Scientist: The target is UPF0102 protein D9V87_09670, from the Bacteroidota/Chlorobiota group, or possibly one domain of it. The binder is an antibody Fv.

Target sequence: MNQLTKIINPLTSNNQIGKKGEQIAIDYLVAKGYKIIKRNFYFGKVGEIDIIAENDNEIVFFEVKIQNTNAFGDARFWITPSKQKKIRKTAEGFLFVFKPKFASYRFDAIIINTQVNPPLIEHIENAF

Starting heavy (HC) and light (LC) chains: VH: QVQLQESGAELVRPGASVKLSCKASGYTFTDHWMNWVKQRPGQGLEWIGNIYPKDDDTNYNQKFKDKATLTVDKSSNTAYIQLSSPTSEDSAVYYCTRYEDDDTYWGQGTTLTVSA VL: DIQLTQSPALMSASPGEKVTMTCSASSSVSVLYWYQQKPRSSPKPWIYLAEYLESGVPARFSGSGSGTSYSLTISSMEAEDAATYYCQQGKSYPYTFGGGTKLELK

The two are predicted to dock like this:
């Protein structure tokens, strides 16, 4: 079992912070045994899913949030109903086009707190 | 550009097995499902089934399971539909299609006529 | 099998008129596409996931709906819109199509 997901390089810019934060989530998931299927998946103009991965015969759709301050509330509340609807619709598009053979799917959130070094990762299963 | 080029019109007698083709280009053939759709004049569209070229995984509409056989030739990027024991009910336009988000691709269609 | 029922089967509209056609599903679907088909042509993707216009589709078209009830609307009919429109669900196998709505220019 690899626990290297807590070791994160410092982020350098707003665009680079987002991209590096997503890579932090990818490295965490791979260390946990997930197989990454897609990242930054778009379905036309519907929406985006940050990471799509396979784990234990399940397809998991991830929303990744980078927290730069402790001022934000519980990360489970930052995924609004409107955003949840877009993510679910984007996931339905993925399932239609790619038709993976797994029996179930779920939606998770990954929160990366960059206030500490190395950044802390919180993985919320079935976040919505 | 993605293109799906279907074989030309066919005229067959009842019972004479027929195989229609769909040649794909402009994308990685093995990474996408290929679907087949039947359209009879005035009767709309029917999904026949699909095939995943990488591993030949197939799904059939139960209505067509004993009628149609879907195969691929990965070396020529070509999908096939074979129709067994054709009858006049099999006279239709047959389309291959690859679903996408905002650019689903359809072949031009192959007209099959099964003469009495 | 999820049955899709399109209504009306046939309709006419004059240039400038608002056109609305419907697609009802026998059970809830989450993936619904619309196609436009003209004579001697393959179906052309028109609206994906119920409400998003395919590339090149005029802005006068819109789609809406969820669950079992969906519609396609043309805000102002133009001659080129005369065609047959089909809905398709992609939620579960077998994929199914509606019977079509033929839209004619009045």
């Amino acid at each position: 079992m690899n626990q290297l997901t807590k070791i994160i390089n410092p982020l350098t810019s707003n665009n680079q912070i987002g991209k590096k934060g997503e890579q932090i989530a990818i490295d965490y998931l791979v260390a946990k045994g997930y197989k990454i299927i897609k990242r930054n998946f778009y379905f036309g103009k519907v929406g985006e899913i940050d990471i799509i991965a396979e784990n234990d015969n399940e397809i998991v759709f991830f929303e990744v949030k980078i927290q730069n301050t402790n001022a934000f509330g519980d990360a489970r509340f930052w995924i609004t109903p409107s955003k949840q609807k877009k993510i679910r619709k984007t996931a339905e598009g993925f399932l239609f086009v790619f038709k993976p053979k797994f029996a179930s799917y779920r939606f998770d959130a990954i929160i990366i707190n960059t206030q500490v070094n190395p950044p802390l990762i919180e993985h919320i299963e079935n976040a919505f | 550009q993605v293109q799906l080029q279907e074989s030309g019109a066919e005229l067959v007698r009842p019972g004479a097995s027929v195989k229609l083709s769909c040649k794909a280009s402009g994308y990685t053939f093995t990474d996408h499902w290929m679907n087949w759709v039947k359209q009879r004049p005035g009767q709309g569209l029917e999904w026949i089934g699909n095939i995943y070229p990488k591993d030949d995984d197939t799904n059939y509409n139960q209505k067509f399971k004993d009628k149609a056989t879907l195969t691929v030739d990965k070396s020529s990027n070509t999908a096939y539909i074979q129709l067994s024991s054709p009858t006049s009910e099999d006279s239709a336009v047959y389309y291959c299609t690859r679903y996408e988000d905002d650019d689903t691709y359809w072949g031009q269609g192959t007209t099959l006529t099964v003469s009495a | 099998d999820i049955q899709l029922t399109q209504s009306p089967a046939l309709m006419s509209a004059s240039p400038g008129e608002k056109v609305t056609m419907t697609c009802s599903a026998s059970s809830s679907v989450s993936v619904l596409y619309w196609y436009q088909q003209k004579p001697r042509s393959s179906p052309k993707p028109w609206i994906y996931l119920a409400e998003y216009l395919e590339s090149g589709v005029p802005a006068r078209f819109s789609g809406s709906g969820s669950g079992t009830s969906y519609s396609l609307t043309i805000s102002s009919m133009e001659a080129e819109d005369a065609a047959t429109y089909y809905c398709q669900q992609g939620k579960s196998y077998p994929y199914t199509f509606g019977g079509g709505t033929k839209l004619e220019l009045k």

What is the site like?

Colleague: It spans helix, strand and loop, mixing hydrophobic residues with lysines. All the structures and shifts in binding here come from computation, not experiment. Numbering is sequential along each chain, rather than by an antibody scheme.

Scientist: The first round is HC H32→L, in CDR-H1, where histidine has no steady contact with the target. What happens?

Colleague: The variant is predicted to bind more tightly and becomes the parent sequence, the design that later swaps build on. Leucine meets target V97 and F98, probably covering nonpolar surface better than histidine. LC Y95 gains a hydrogen bond to target K99, while HC D57 stops resting against target K101. HC D101 trades packing against target G44 for F41, and now hydrogen-bonds to G44 through its own backbone.

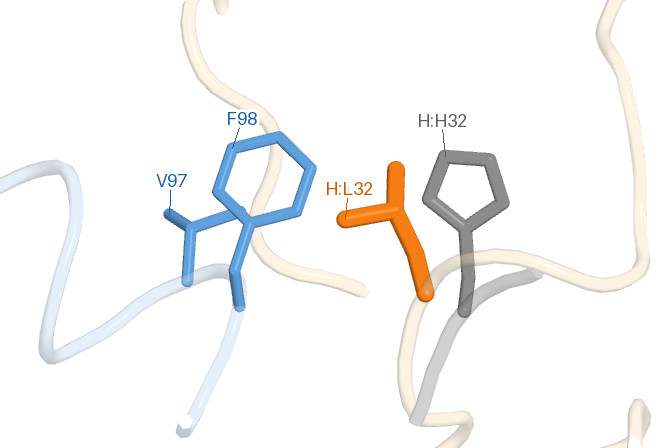
HC H32→L near target V97 and F98, with the old side chain gray, the new one orange and target residues blue. These views use one predicted model apiece and draw its polar contacts as dashes; the text counts only contacts that most of the models share.

Scientist: LC Y33, in CDR-L1, lies against target F96. How about LC Y33→R?

Colleague: That is computed to be strongly unfavorable, and no reliable bound arrangement emerges. A flexible, charged side chain is probably a poor substitute for a ring beside phenylalanine.

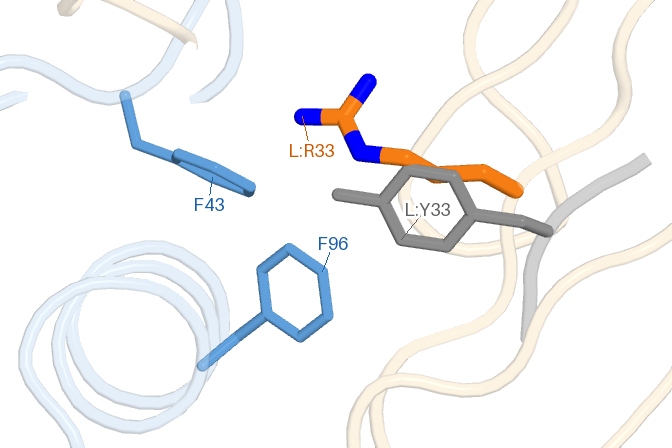
LC Y33→R with target F43 and F96.

Scientist: Framework residue LC Y48 touches target F43, G44 and V46 and hydrogen-bonds to the K45 backbone. What does LC Y48→G do?

Colleague: It is predicted to diminish binding sharply, leaving the antibody's placement uncertain. Glycine has no side chain, so the packing and the hydrogen bond presumably vanish together.

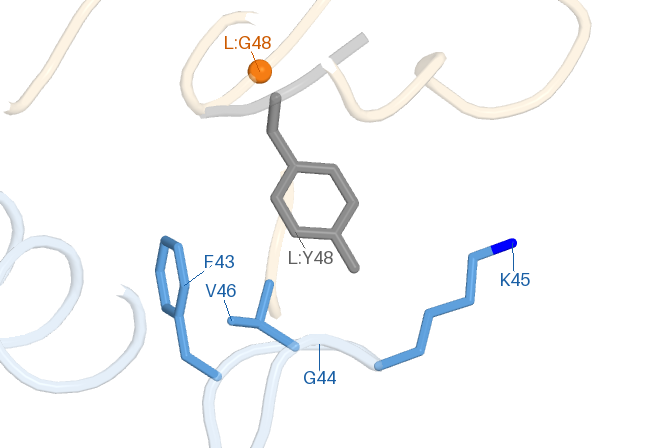
LC Y48→G beside target F43, G44, K45 and V46.

Scientist: Back at the tyrosine touching target F96, what about the uncharged swap LC Y33→Q?

Colleague: That design is far less likely to bind, by the model, and has no dependable pose. Glutamine's polar amide lacks a broad aromatic face, which suggests that arginine's charge was not the whole problem.

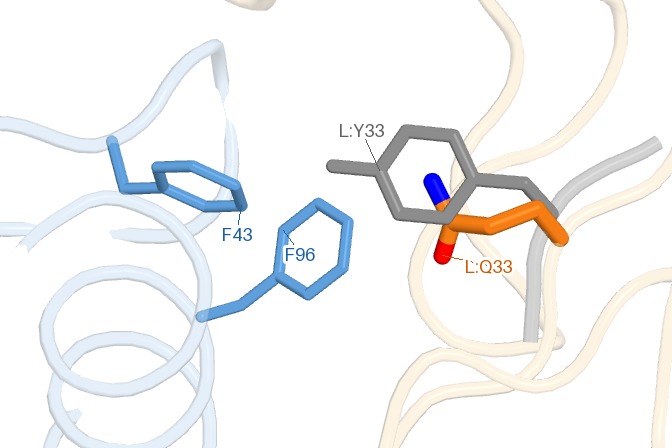
LC Y33→Q with target F43 and F96.

Scientist: And LC Y33→D, putting an acid at that same contact with target F96?

Colleague: It is predicted to bind much more weakly, with no trustworthy complex to inspect. Aspartate is short and costly to bury. The simplest reading is that all three replacements lose the ring's packing, and the parent sequence keeps tyrosine.

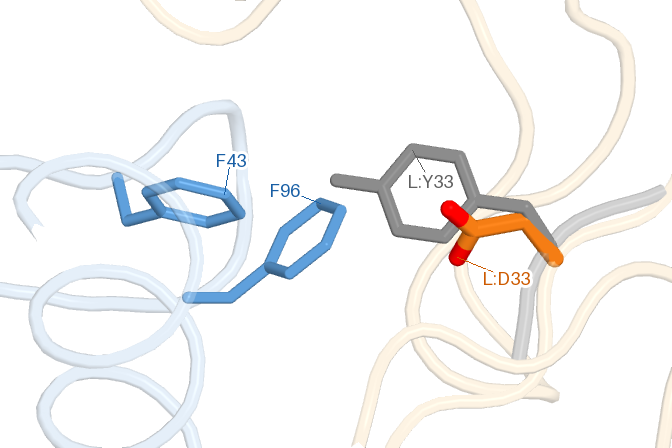
LC Y33→D laid onto the parent's pose, with target F43 and F96.

Scientist: HC D102, in CDR-H3, makes no consistent target contact in the parent sequence. How does HC D102→E fare?

Colleague: Predicted binding is about the same, so aspartate stays. Glutamate finds no lasting partner either, although HC D57 settles back against target K101. The added length seems to reach nothing useful.

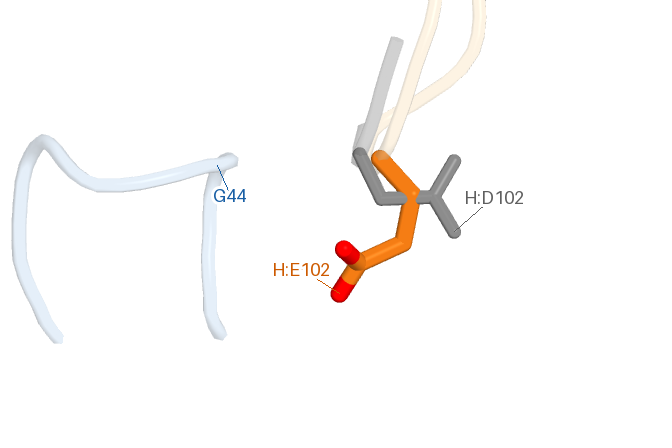
HC D102→E near target G44.

Scientist: LC V31, in CDR-L1, also touches target F96. What comes of LC V31→Y?

Colleague: The swap is computed to be highly unfavorable. The antibody cannot be placed with confidence, so the reason is a guess: tyrosine may be too bulky for the space valine fills.

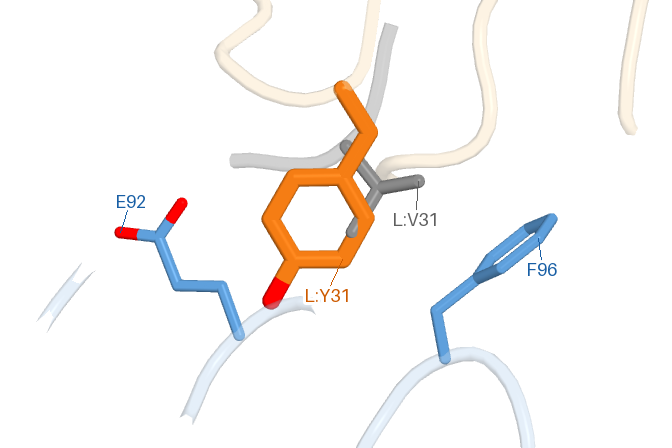
LC V31→Y with target E92 and F96.

Scientist: Returning to the aspartate without a steady partner, what about HC D102→P?

Colleague: It is computed to be roughly neutral and is not carried forward. Proline nestles against target F43 and G44, but HC D101 loses its backbone hydrogen bond with G44, and HC L32 parts from target V97. The gains and losses may cancel.

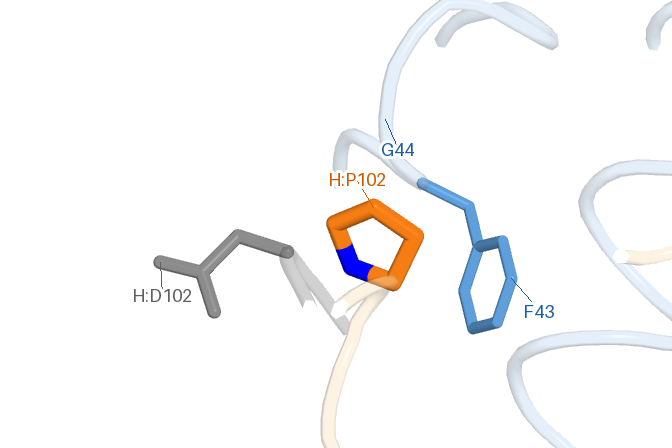
HC D102→P beside target F43 and G44.

Scientist: Next door, HC D101 contacts target F41 and F43, besides making that backbone bond with G44. What happens with HC D101→Y?

Colleague: This is predicted to boost binding, and it joins HC L32 in the parent sequence. Tyrosine keeps those interactions and adds target K38, F94 and V97, though HC L32 loses touch with target F98. The large ring likely suits this mostly hydrophobic patch better than a carboxylate, bridging strand and helix, while the backbone bond needs no particular side chain.

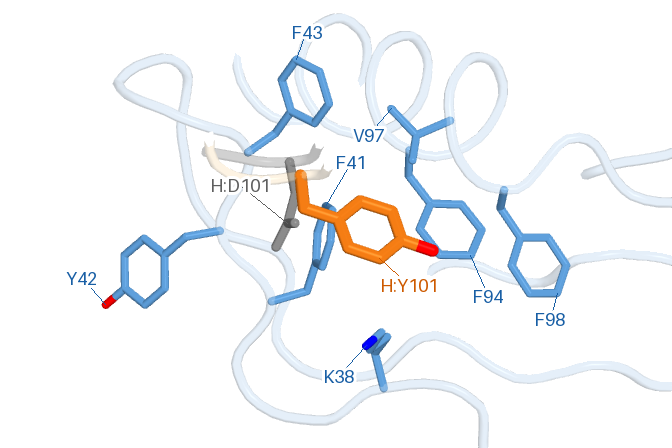
HC D101→Y among target K38, F41, Y42, F43, F94, V97 and F98.

Scientist: In the same loop, HC Y99 leans on target F96. What does removing its hydroxyl with HC Y99→F do?

Colleague: By the model, the variant is much less likely to bind than the new parent sequence, and its pose is unresolved. The contacts don't explain this, since phenylalanine keeps the ring. The hydroxyl might support the antibody's own structure.

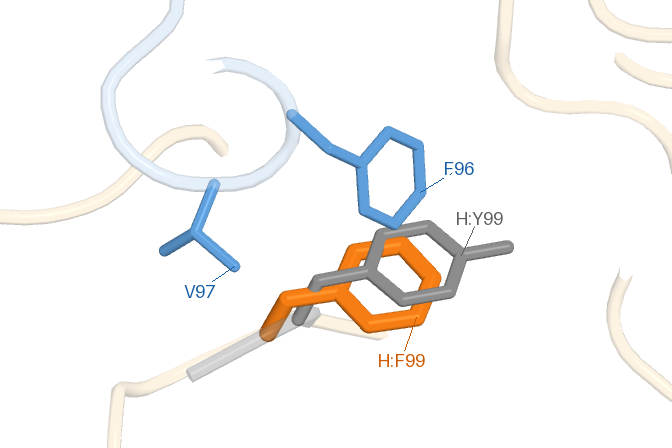
HC Y99→F laid onto the parent's pose, with target F96 and V97.

Scientist: LC G90, in CDR-L3, only grazes target F96 and K99. How does the round with LC G90→F go?

Colleague: It is predicted to diminish binding greatly, and no convincing complex forms. There may be no room for a ring here, or the loop may need glycine's backbone freedom.

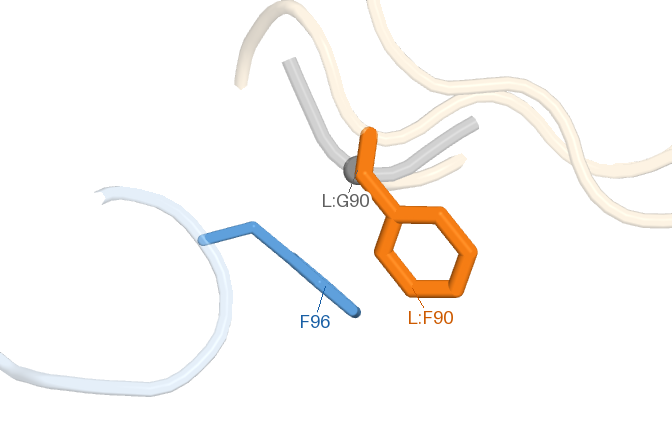
LC G90→F near target F96.

Scientist: What about HC Y99→N, replacing the ring against target F96 with a small polar group?

Colleague: The computed effect is very unfavorable, with no clear bound geometry. Asparagine has neither the ring nor the reach. Taken with the phenylalanine result, this suggests the position needs the whole tyrosine.

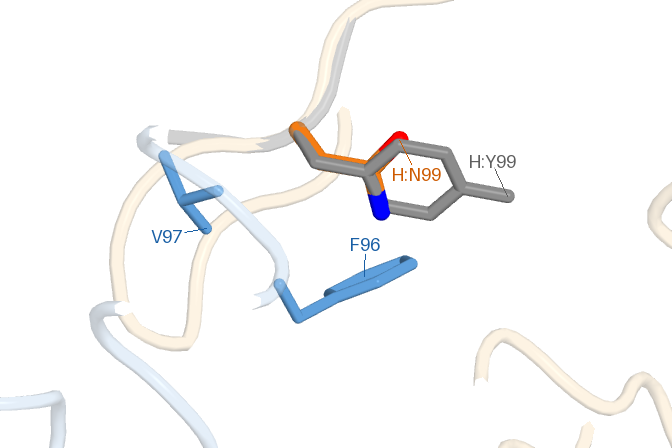
HC Y99→N laid onto the parent's pose, with target F96 and V97.

Scientist: LC V31→I adds one carbon to the valine touching target F96. What follows?

Colleague: Predicted binding is essentially unchanged, so valine remains. Isoleucine keeps target F96 and also reaches E92. A little extra bulk seems tolerated, but brushing a charged residue apparently adds little.

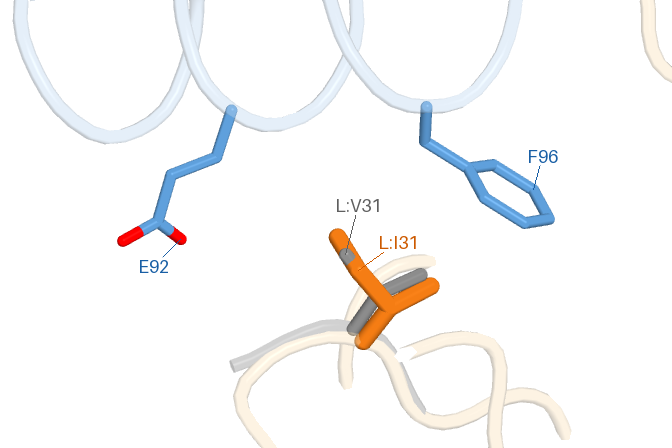
LC V31→I with target E92 and F96.

Scientist: And LC V31→F, offering target F96 a ring in place of that valine?

Colleague: That variant is predicted to bind far more weakly. Phenylalanine contacts target E92, G93 and F96. Elsewhere, HC L32 regains target F98, LC L49 meets target V46, and LC E51 forms a salt bridge with target K89. However, HC Y101 loses target K38, F94 and V97. The ring may shift the antibody enough to pull that tyrosine partly off its patch, and excess bulk would also account for LC V31→Y.

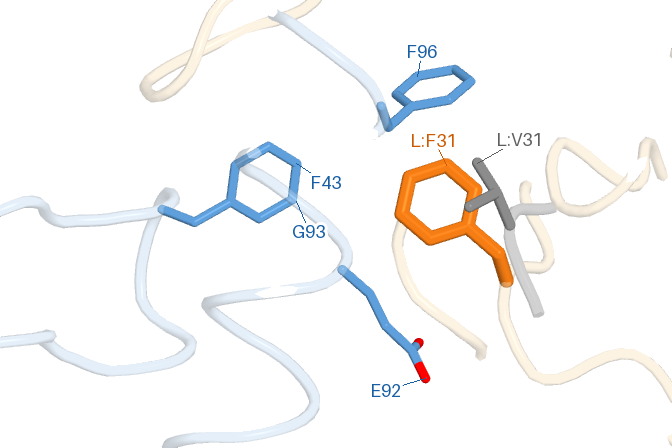
LC V31→F with target F43, E92, G93 and F96.

Scientist: Which design comes out best overall?

Colleague: The one carrying HC H32→L and HC D101→Y. It is predicted to bind much more tightly than the start, with moderate confidence in the modelled interface.

Its sequence: VH: QVQLQESGAELVRPGASVKLSCKASGYTFTDLWMNWVKQRPGQGLEWIGNIYPKDDDTNYNQKFKDKATLTVDKSSNTAYIQLSSPTSEDSAVYYCTRYEYDDTYWGQGTTLTVSA VL: DIQLTQSPALMSASPGEKVTMTCSASSSVSVLYWYQQKPRSSPKPWIYLAEYLESGVPARFSGSGSGTSYSLTISSMEAEDAATYYCQQGKSYPYTFGGGTKLELK

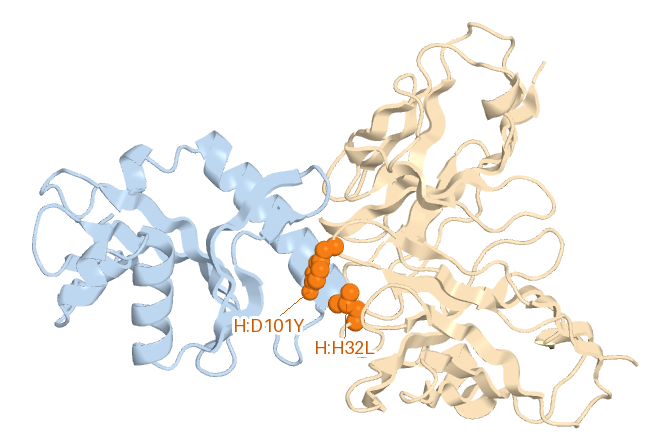
The whole final complex, with the target pale blue, the binder pale orange, and the changed side chains HC L32 and HC Y101 as orange spheres.

Scientist: So what does this target want from a binder?

Colleague: The predictions favor covering its hydrophobic surface, with a nonpolar side chain at HC 32 against target V97 and a tyrosine at HC 101 spanning target F41, F43, F94 and V97. Around target F96, they favor tyrosines at LC 33 and HC 99 and a compact valine or isoleucine at LC 31. LC 48 appears to need its side chain for target F43, G44 and the K45 backbone, even though it sits in the framework.

Polar contacts complete the modelled interface, although no swap tests them: HC W33 hydrogen-bonds to the target F98 backbone and LC Y95 to target K99, while HC D55 and HC D57 form salt bridges with target K101. HC 102 accepts glutamate or proline without benefit.

The predictions argue against rings at LC 31 or LC 90, charged or amide replacements at LC 33, glycine at LC 48, and taking even the hydroxyl from HC Y99.